Designing a nanobody against Lotus japonicus Glb1-2

How can a binder grip a surface that mixes oily side chains with positive charges? That is the problem on this mostly helical site of anaerobic nitrite reductase Glb1-2 from Lotus japonicus, where phenylalanines, leucines and prolines lie among lysines and histidines.

Target sequence: MAENTTTIAFTEEQEALVVKSWNAMKKDSAELSFKFFSKILEIAPPAKQLFSFLRDSEVPLDQNPKLKPHAMSVFLMTCESAAQLRKEGKVTVRESNLKKLGATHFKKGVIPEHFEVTKQALLDTIKEAVPELWSLELKDAWAIAHDQLASAIIAEMKPES

Starting nanobody: QVQLVESGGGLVQSGDSLRLSCTASGRISDFDAVGWYRQAPGKRRELVADIYSDDRTVYADSVKGRFTISRDNTKDTVYLQMNSLKPEDTAVYYCNAWDAFLAEDYWGKGTQVTVSS

Predicted complex (target, then binder):
């Protein structure tokens, strides 16, 4: 049982796959970040209630001026964290940002199970963006990287005080 | 956490001008957007104007051509110039800062603007 955690570790081969696919996707980050966020809402429509700019607005998603900057920030953090994970030996998001992210998610009532939605949305986005690179190995690499970021955020999901 | 303090509200006559100021305790350049919302009695808070980090501006249709948002990053201050005021502009005006990374709004306490006919 303990030896199976080593297969979850982020290998040099997994890093190479993530870096290659991220480099191929970078130029399309604005489009991909919007698709990523849209997929979260498709998979879990109640997630709309977590965002004041969606909850209180009838504006179409693609015309909402706060959605795109937020989606871009989340997508870039996720993808850059994944691309740098092995190089730094840990999630590279700054500790102060992780604490703010954790506290914000806790305040909004996010629970750990919600990160399965973001994982599926991420994987679907990557599959559509770089189908020529898509493989079970690429899927597993991104899933592991996502889960390490999610775990770092989850560890900080507590009240500020 | 950033604190936002509005000033410049008051009682004016229809057709008058008024300038609101909002001073931040931190750097307003750290936010993706800063702006103004308003809430009239019995109504929902509504956007009046936003200015984004790239200087793009967004205005509510009801204020276009009459109101102008601006900012001074060296003073960490956001301004709303309100011209040709109408009784319908009567509301509490709130300063807002938007952090896109956290998807969080930060709000001031508000300043009352009352426009009499």
């Amino acid at each position: 049982m303990a030896e199976n955690t080593t297969t979850i570790a982020f290998t040099e081969e997994q890093e190479a796959l993530v870096v290659k696919s991220w480099n191929a996707m970078k130029k399309d980050s604005a489009e991909l970040s919007f698709k990523f966020f849209s997929k979260i809402l498709e998979i879990a429509p109640p997630a709309k209630q977590l965002f004041s700019f969606l909850r209180d607005s009838e504006v179409p998603l693609d015309q909402n001026p706060k959605l795109k900057p937020h989606a871009m920030s989340v997508f870039l953090m996720t993808c850059e964290s994944a691309a740098q994970l092995r190089k730094e030996g840990k999630v590279t998001v700054r500790e102060s940002n992780l604490k703010k992210l954790g506290a914000t998610h806790f305040k909004k009532g996010v629970i750990p199970e919600h990160f399965e939605v973001t994982k599926q949305a991420l994987l679907d986005t990557i599959k559509e963006a770089v189908p020529e690179l898509w493989s079970l190995e690429l899927k597993d690499a991104w899933a592991i990287a996502h889960d390490q970021l999610a775990s770092a955020i989850i560890a900080e999901m507590k009240p500020e005080s | 956490q950033v604190q936002l303090v509005e000033s410049g509200g008051g009682l004016v006559q229809s057709g008058d001008s008024l300038r609101l100021s909002c001073t931040a305790s931190g750097r307003i350049s750290d936010f993706d957007a800063v702006g103004w919302y308003r809430q009239a009695p019995g109504k929902r808070r509504e956007l009046v104007a936003d200015i984004y980090s790239d200087d793009r501006t967004v205005y509510a249709d009801s204020v276009k051509g009459r109101f102008t948002i601006s900012r001074d990053n060296t003073k960490d201050t956001v301004y709303l110039q309100m011209n040709s005021l109408k009784p319908e502009d009567t509301a509490v005006y709130y300063c807002n800062a938007w952090d896109a990374f956290l998807a969080e709004d930060y709000w001031g306490k508000g300043t009352q603007v009352t426009v009499s006919s």

All structures and binding changes here are computed rather than measured, and reflect how a model judges each variant's predicted interface. Numbering runs sequentially along each chain, without an antibody scheme. Each candidate is built on the best design so far, the incumbent, and compared with it.

Q: Binder L102, in the CDR3 loop, rests against target K100 and L101. Is L to M at position 102 bad news for binding?

A: Yes, predicted binding falls, and the incumbent stays. The model cannot place this candidate reliably. Leucine's branched shape may fit better than flexible methionine.

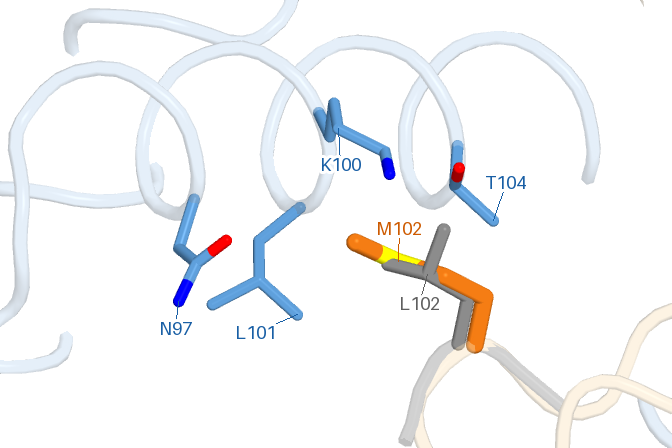
L to M at position 102 near target K100 and L101, with the old side chain gray, the new one orange and target residues blue. These views use one predicted model apiece and draw its polar contacts as dashes; the text counts only contacts that most of the models share.

Q: Binder A103 in CDR3 touches target F51 and H70. Which direction does binding move with A to R at position 103?

A: Sharply downward in the prediction, so alanine stays. No dependable pose emerges, but a positive charge probably suits this aromatic, lysine-bordered patch poorly.

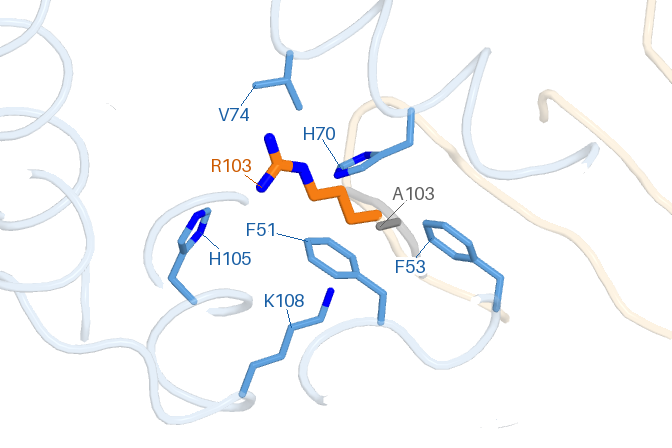
A to R at position 103, overlaid on the incumbent's pose near target F51, H70 and K108.

Q: In CDR3, binder F101 contacts target S73, M77, N97 and L101, while binder D105 hydrogen-bonds to target S52 and forms a salt bridge with K66. Do F to N at position 101 and D to Q at position 105 help or hurt?

A: They hurt predicted binding badly and are dropped. The pose is uncertain; losing nonpolar surface, a charge pair, or both could be responsible.

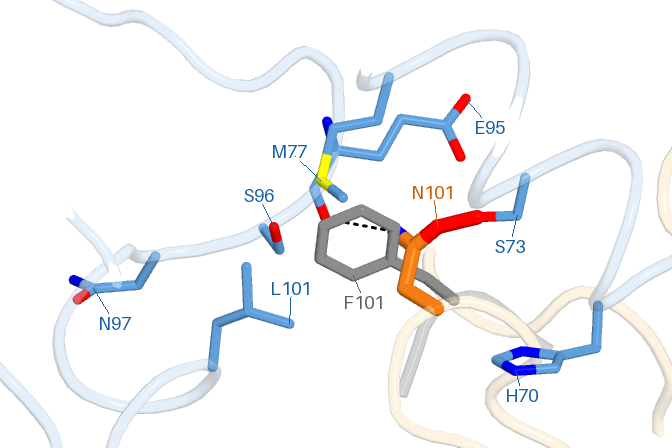
F to N at position 101 near target S73, M77 and L101.

Q: Binder W98 in CDR3 lies against target F53 and K66, and binder L102 against target K100 and L101. Are W to Q at position 98 and L to H at position 102 bad news?

A: Yes, modelled binding is far weaker, and neither is kept. The model finds no convincing placement, perhaps because both mutations make packing residues more polar.

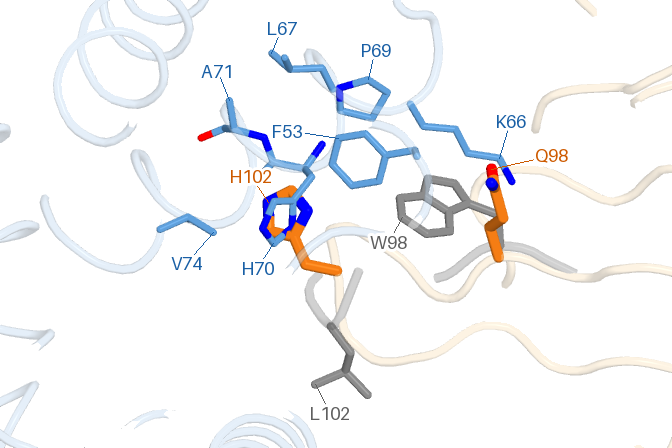
W to Q at position 98 and L to H at position 102, overlaid on the incumbent's pose with target F53, K66 and H70.

Q: Binder D50 in CDR2 only grazes target K66. Which way does binding move with D to I at position 50?

A: Steeply upward, the model predicts, making this the incumbent. I50 meets target P65, whose nonpolar ring likely prefers a compact hydrocarbon to a carboxylate. Other contacts shift too: binder Y52 reaches target P69, while binder D105 loses its bond to target S52.

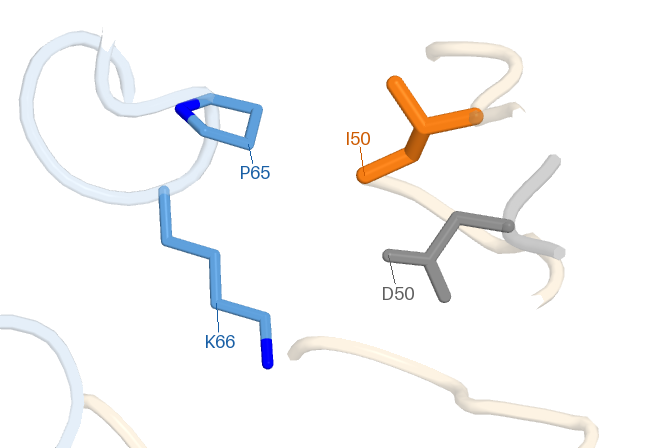
D to I at position 50 beside target P65 and K66.

Q: Binder F101 now touches target M77 and L101, and its CDR3 neighbor E104 pairs with target K107. Do F to N at position 101 and E to R at position 104 help or hurt?

A: They hurt computed binding greatly and are discarded. N101 hydrogen-bonds to target S73, but R104 finds no steady partner. One polar bond probably cannot repay the lost packing and salt bridge.

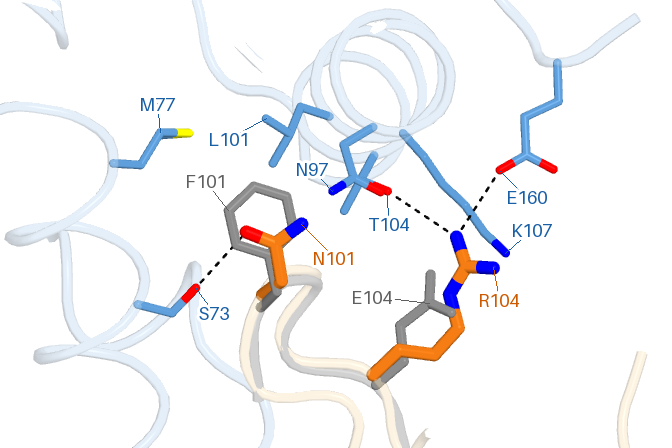
F to N at position 101 and E to R at position 104 near target S73, M77 and K107.

Q: With binder F101 still against target M77 and L101, is F to L at position 101 bad news?

A: No, neither good nor bad: predicted binding is about the same, and the incumbent stays. Leucine touches target S73, V74, M77 and L101, suggesting that an aliphatic side chain can substitute for the ring.

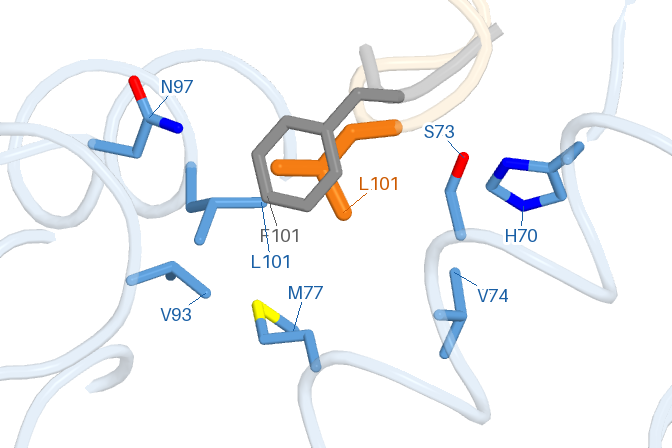
F to L at position 101 among target S73, V74, M77 and L101.

Q: Binder Y52 in CDR2 leans on target P65 and P69 and hydrogen-bonds to the P65 backbone. Where does binding go with Y to F at position 52?

A: Downward in the model, so tyrosine stays. F52 retains only its packing against target P65, and binder I50 loses that contact. The hydroxyl likely helps hold CDR2 in place.

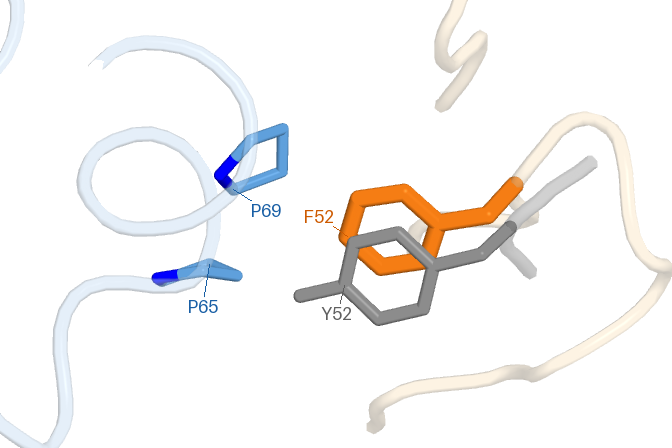
Y to F at position 52 beside target P65 and P69.

Q: In CDR3, binder N96 brushes target K66, while binder W98 contacts target F53 and K66 and bonds to the latter's backbone. Do N to D at position 96 and W to F at position 98 help or hurt?

A: They help predicted binding, and both carry forward. D96 forms a salt bridge with target K66, F98 keeps the packing without the hydrogen bond, and binder D105 regains target S52. The charge pair may explain the gain, though neither mutation is tested alone.

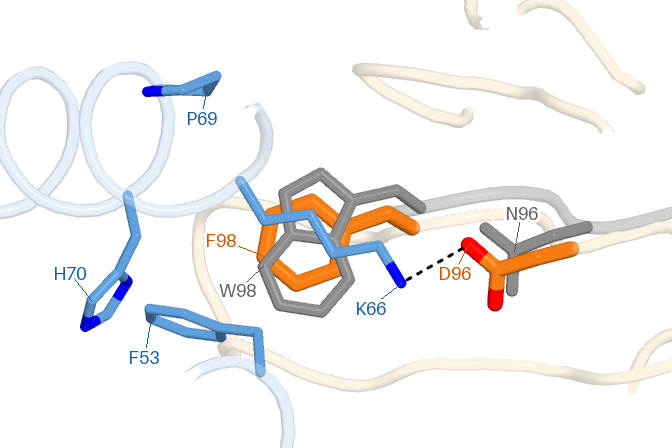
N to D at position 96 and W to F at position 98 near target F53 and K66.

Q: In this incumbent, binder F101 touches target M77, N97 and L101. Is F to L at position 101 bad news here?

A: No, it is good news for predicted binding, and leucine is adopted. It reaches target S73, V74, M77 and L101 just as before, so these contacts do not explain the different outcome. The changes at binder positions 96 and 98 may alter how the loop sits.

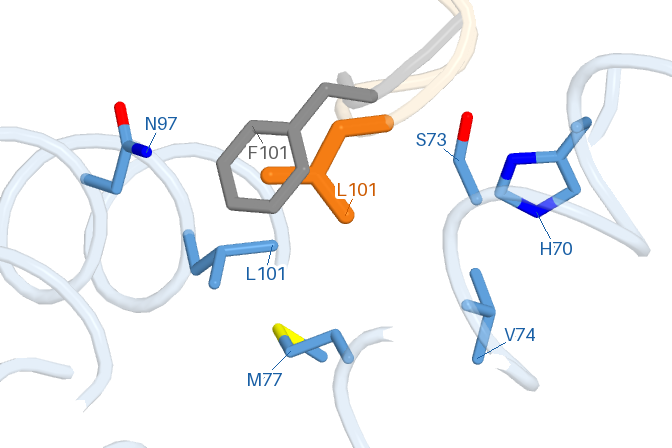
F to L at position 101 near target V74, M77, N97 and L101.

Q: Binder F98 contacts target F53 and K66, and binder A103 contacts target F51 and H70. Which direction does binding move with F to Y at position 98 and A to W at position 103?

A: Upward, as modelled, and both join the incumbent. Y98 hydrogen-bonds to the target K66 backbone. W103 spreads across target F51, F53, H70, H105, K108 and V110, bonds to the target L50 backbone, and uses its own backbone to bond to K108. Filling this pocket plausibly outweighs a few contacts lost elsewhere, although either mutation could contribute.

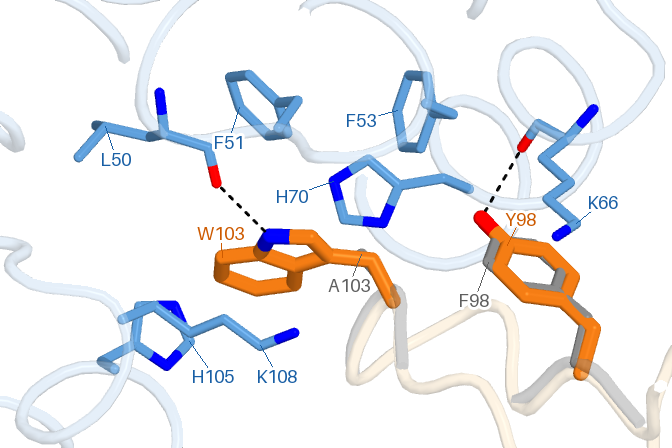
F to Y at position 98 and A to W at position 103 among target L50, F51, K66 and H70.

Q: Binder I50 touches target P65, and binder W103 fills the pocket around target F51 and H70. Do I to W at position 50 and W to F at position 103 help or hurt?

A: They hurt severely in the prediction, and the incumbent stands. W50 contacts target P65 and K66, but F103 misses target L50, H105 and V110. Salt bridges from binder R44 and D96 to target E58 and K66 also disappear. Crowding at 50 or an underfilled pocket could be responsible.

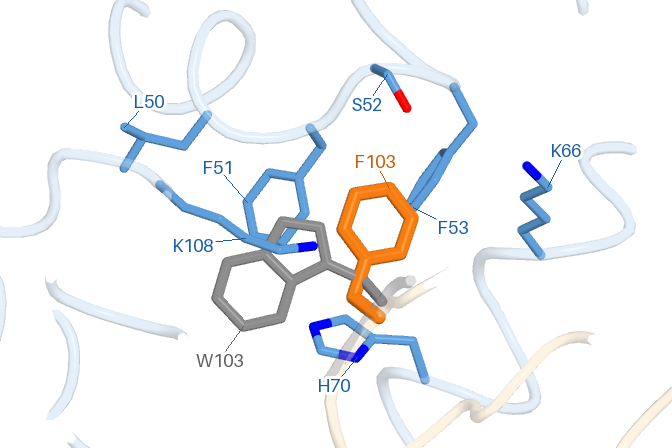
W to F at position 103 near target L50, F51, F53 and H70.

Q: Binder A100 in CDR3 touches target P69 and bonds through its backbone to H70; binder L102 meets target K100, L101 and T104. Are A to S at position 100 and L to F at position 102 bad news?

A: Yes, expected binding drops steeply, and both are rejected. S100 adds a bond to the target P69 backbone, but F102 loses target T104, and binder L101 loses target V74. Either larger side chain may unseat the loop tip.

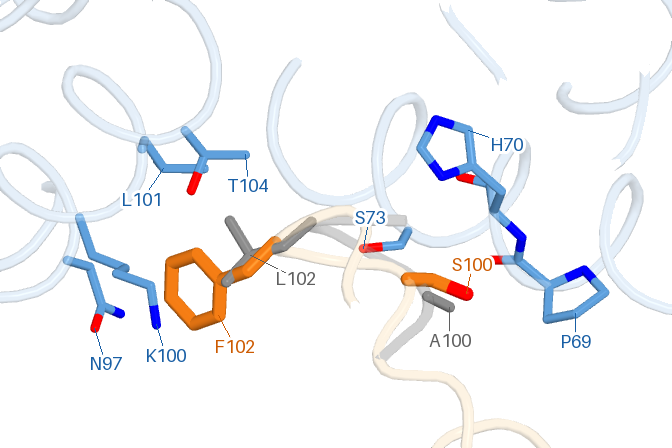
A to S at position 100 and L to F at position 102 near target P69, H70, K100 and T104.

Q: Binder Y52 bonds to the target P65 backbone and touches P69, while binder Y98 both packs against and bonds to target K66. Which way does binding move with Y to F at position 52 and Y to W at position 98?

A: Far downward in the model, so both tyrosines stay. F52 touches target P69 and M72, and W98 shifts to target H70 and S73. Losing both bonds to the target backbone is a likely cause.

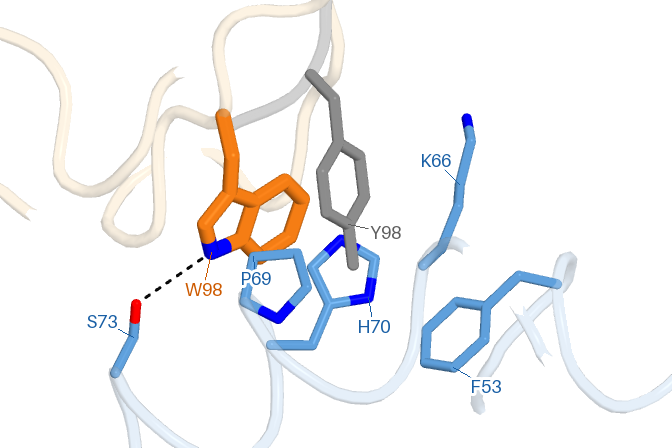
Y to W at position 98 near target K66, H70 and S73.

Q: Binder A100 still sits against target P69, its backbone bonded to H70. Does A to H at position 100 help or hurt?

A: It hurts predicted binding greatly, and alanine remains. H100 contacts target H70 and S73 but lacks the backbone bond, while binder Y98 and L101 lose some of their contacts. The ring probably needs more room than this position offers.

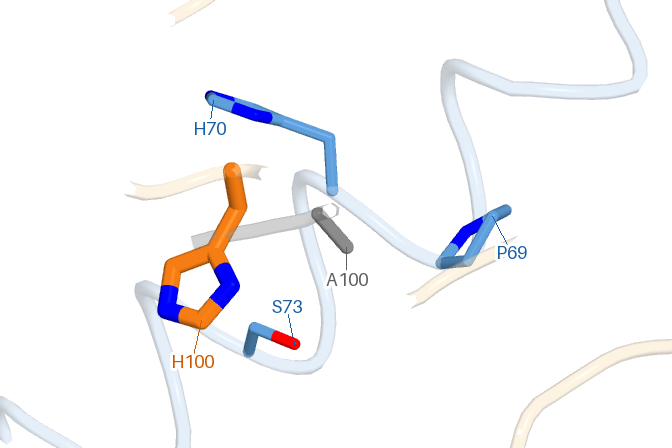
A to H at position 100 beside target P69, H70 and S73.

Q: Binder D96 forms a salt bridge with target K66. Is D to Y at position 96 bad news?

A: Yes, computed binding is far poorer, and aspartate stays. There is no trustworthy pose to inspect, but tyrosine removes the charge and may crowd the lysine.

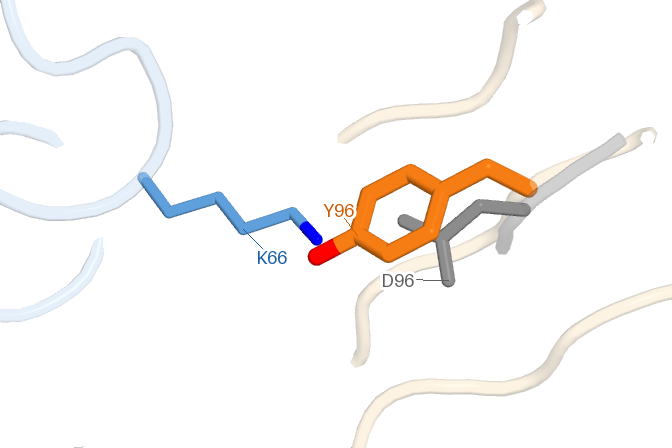
D to Y at position 96, overlaid on the incumbent's pose beside target K66.

The best design overall carries I50, D96, Y98, L101 and W103. Its interface is confidently modelled, and its predicted binding is far better than the starting nanobody's.

Final sequence: QVQLVESGGGLVQSGDSLRLSCTASGRISDFDAVGWYRQAPGKRRELVAIIYSDDRTVYADSVKGRFTISRDNTKDTVYLQMNSLKPEDTAVYYCDAYDALLWEDYWGKGTQVTVSS

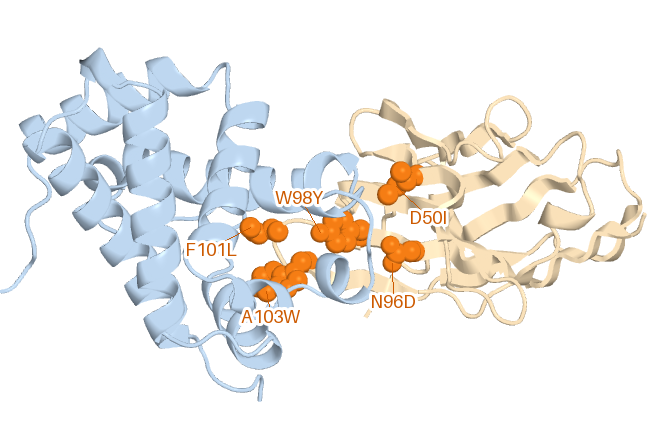
The final complex, with the target pale blue, the binder pale orange and side chains that differ from the start as orange spheres.

The predictions favor a binder whose CDR3 combines fitted nonpolar side chains with flanking acids. Tryptophan at 103 fills the pocket around target F51 and H70, leucines at 101 and 102 cover the neighboring helices, and a small alanine suits 100. Binder D96 and D105 pair with target K66, and binder E104 with target K107 and K108, while framework R44 pairs with target E58. Isoleucine at 50 covers target P65, and tyrosines at 52 and 98 bond to the target backbone.

The predictions disfavor arginine at binder position 103, large rings at 96 or 100, methionine at 102 and loss of the hydroxyl at 52. Asparagine at 101, arginine at 104 and tryptophan at 50 also look risky, though that evidence comes only from paired mutations.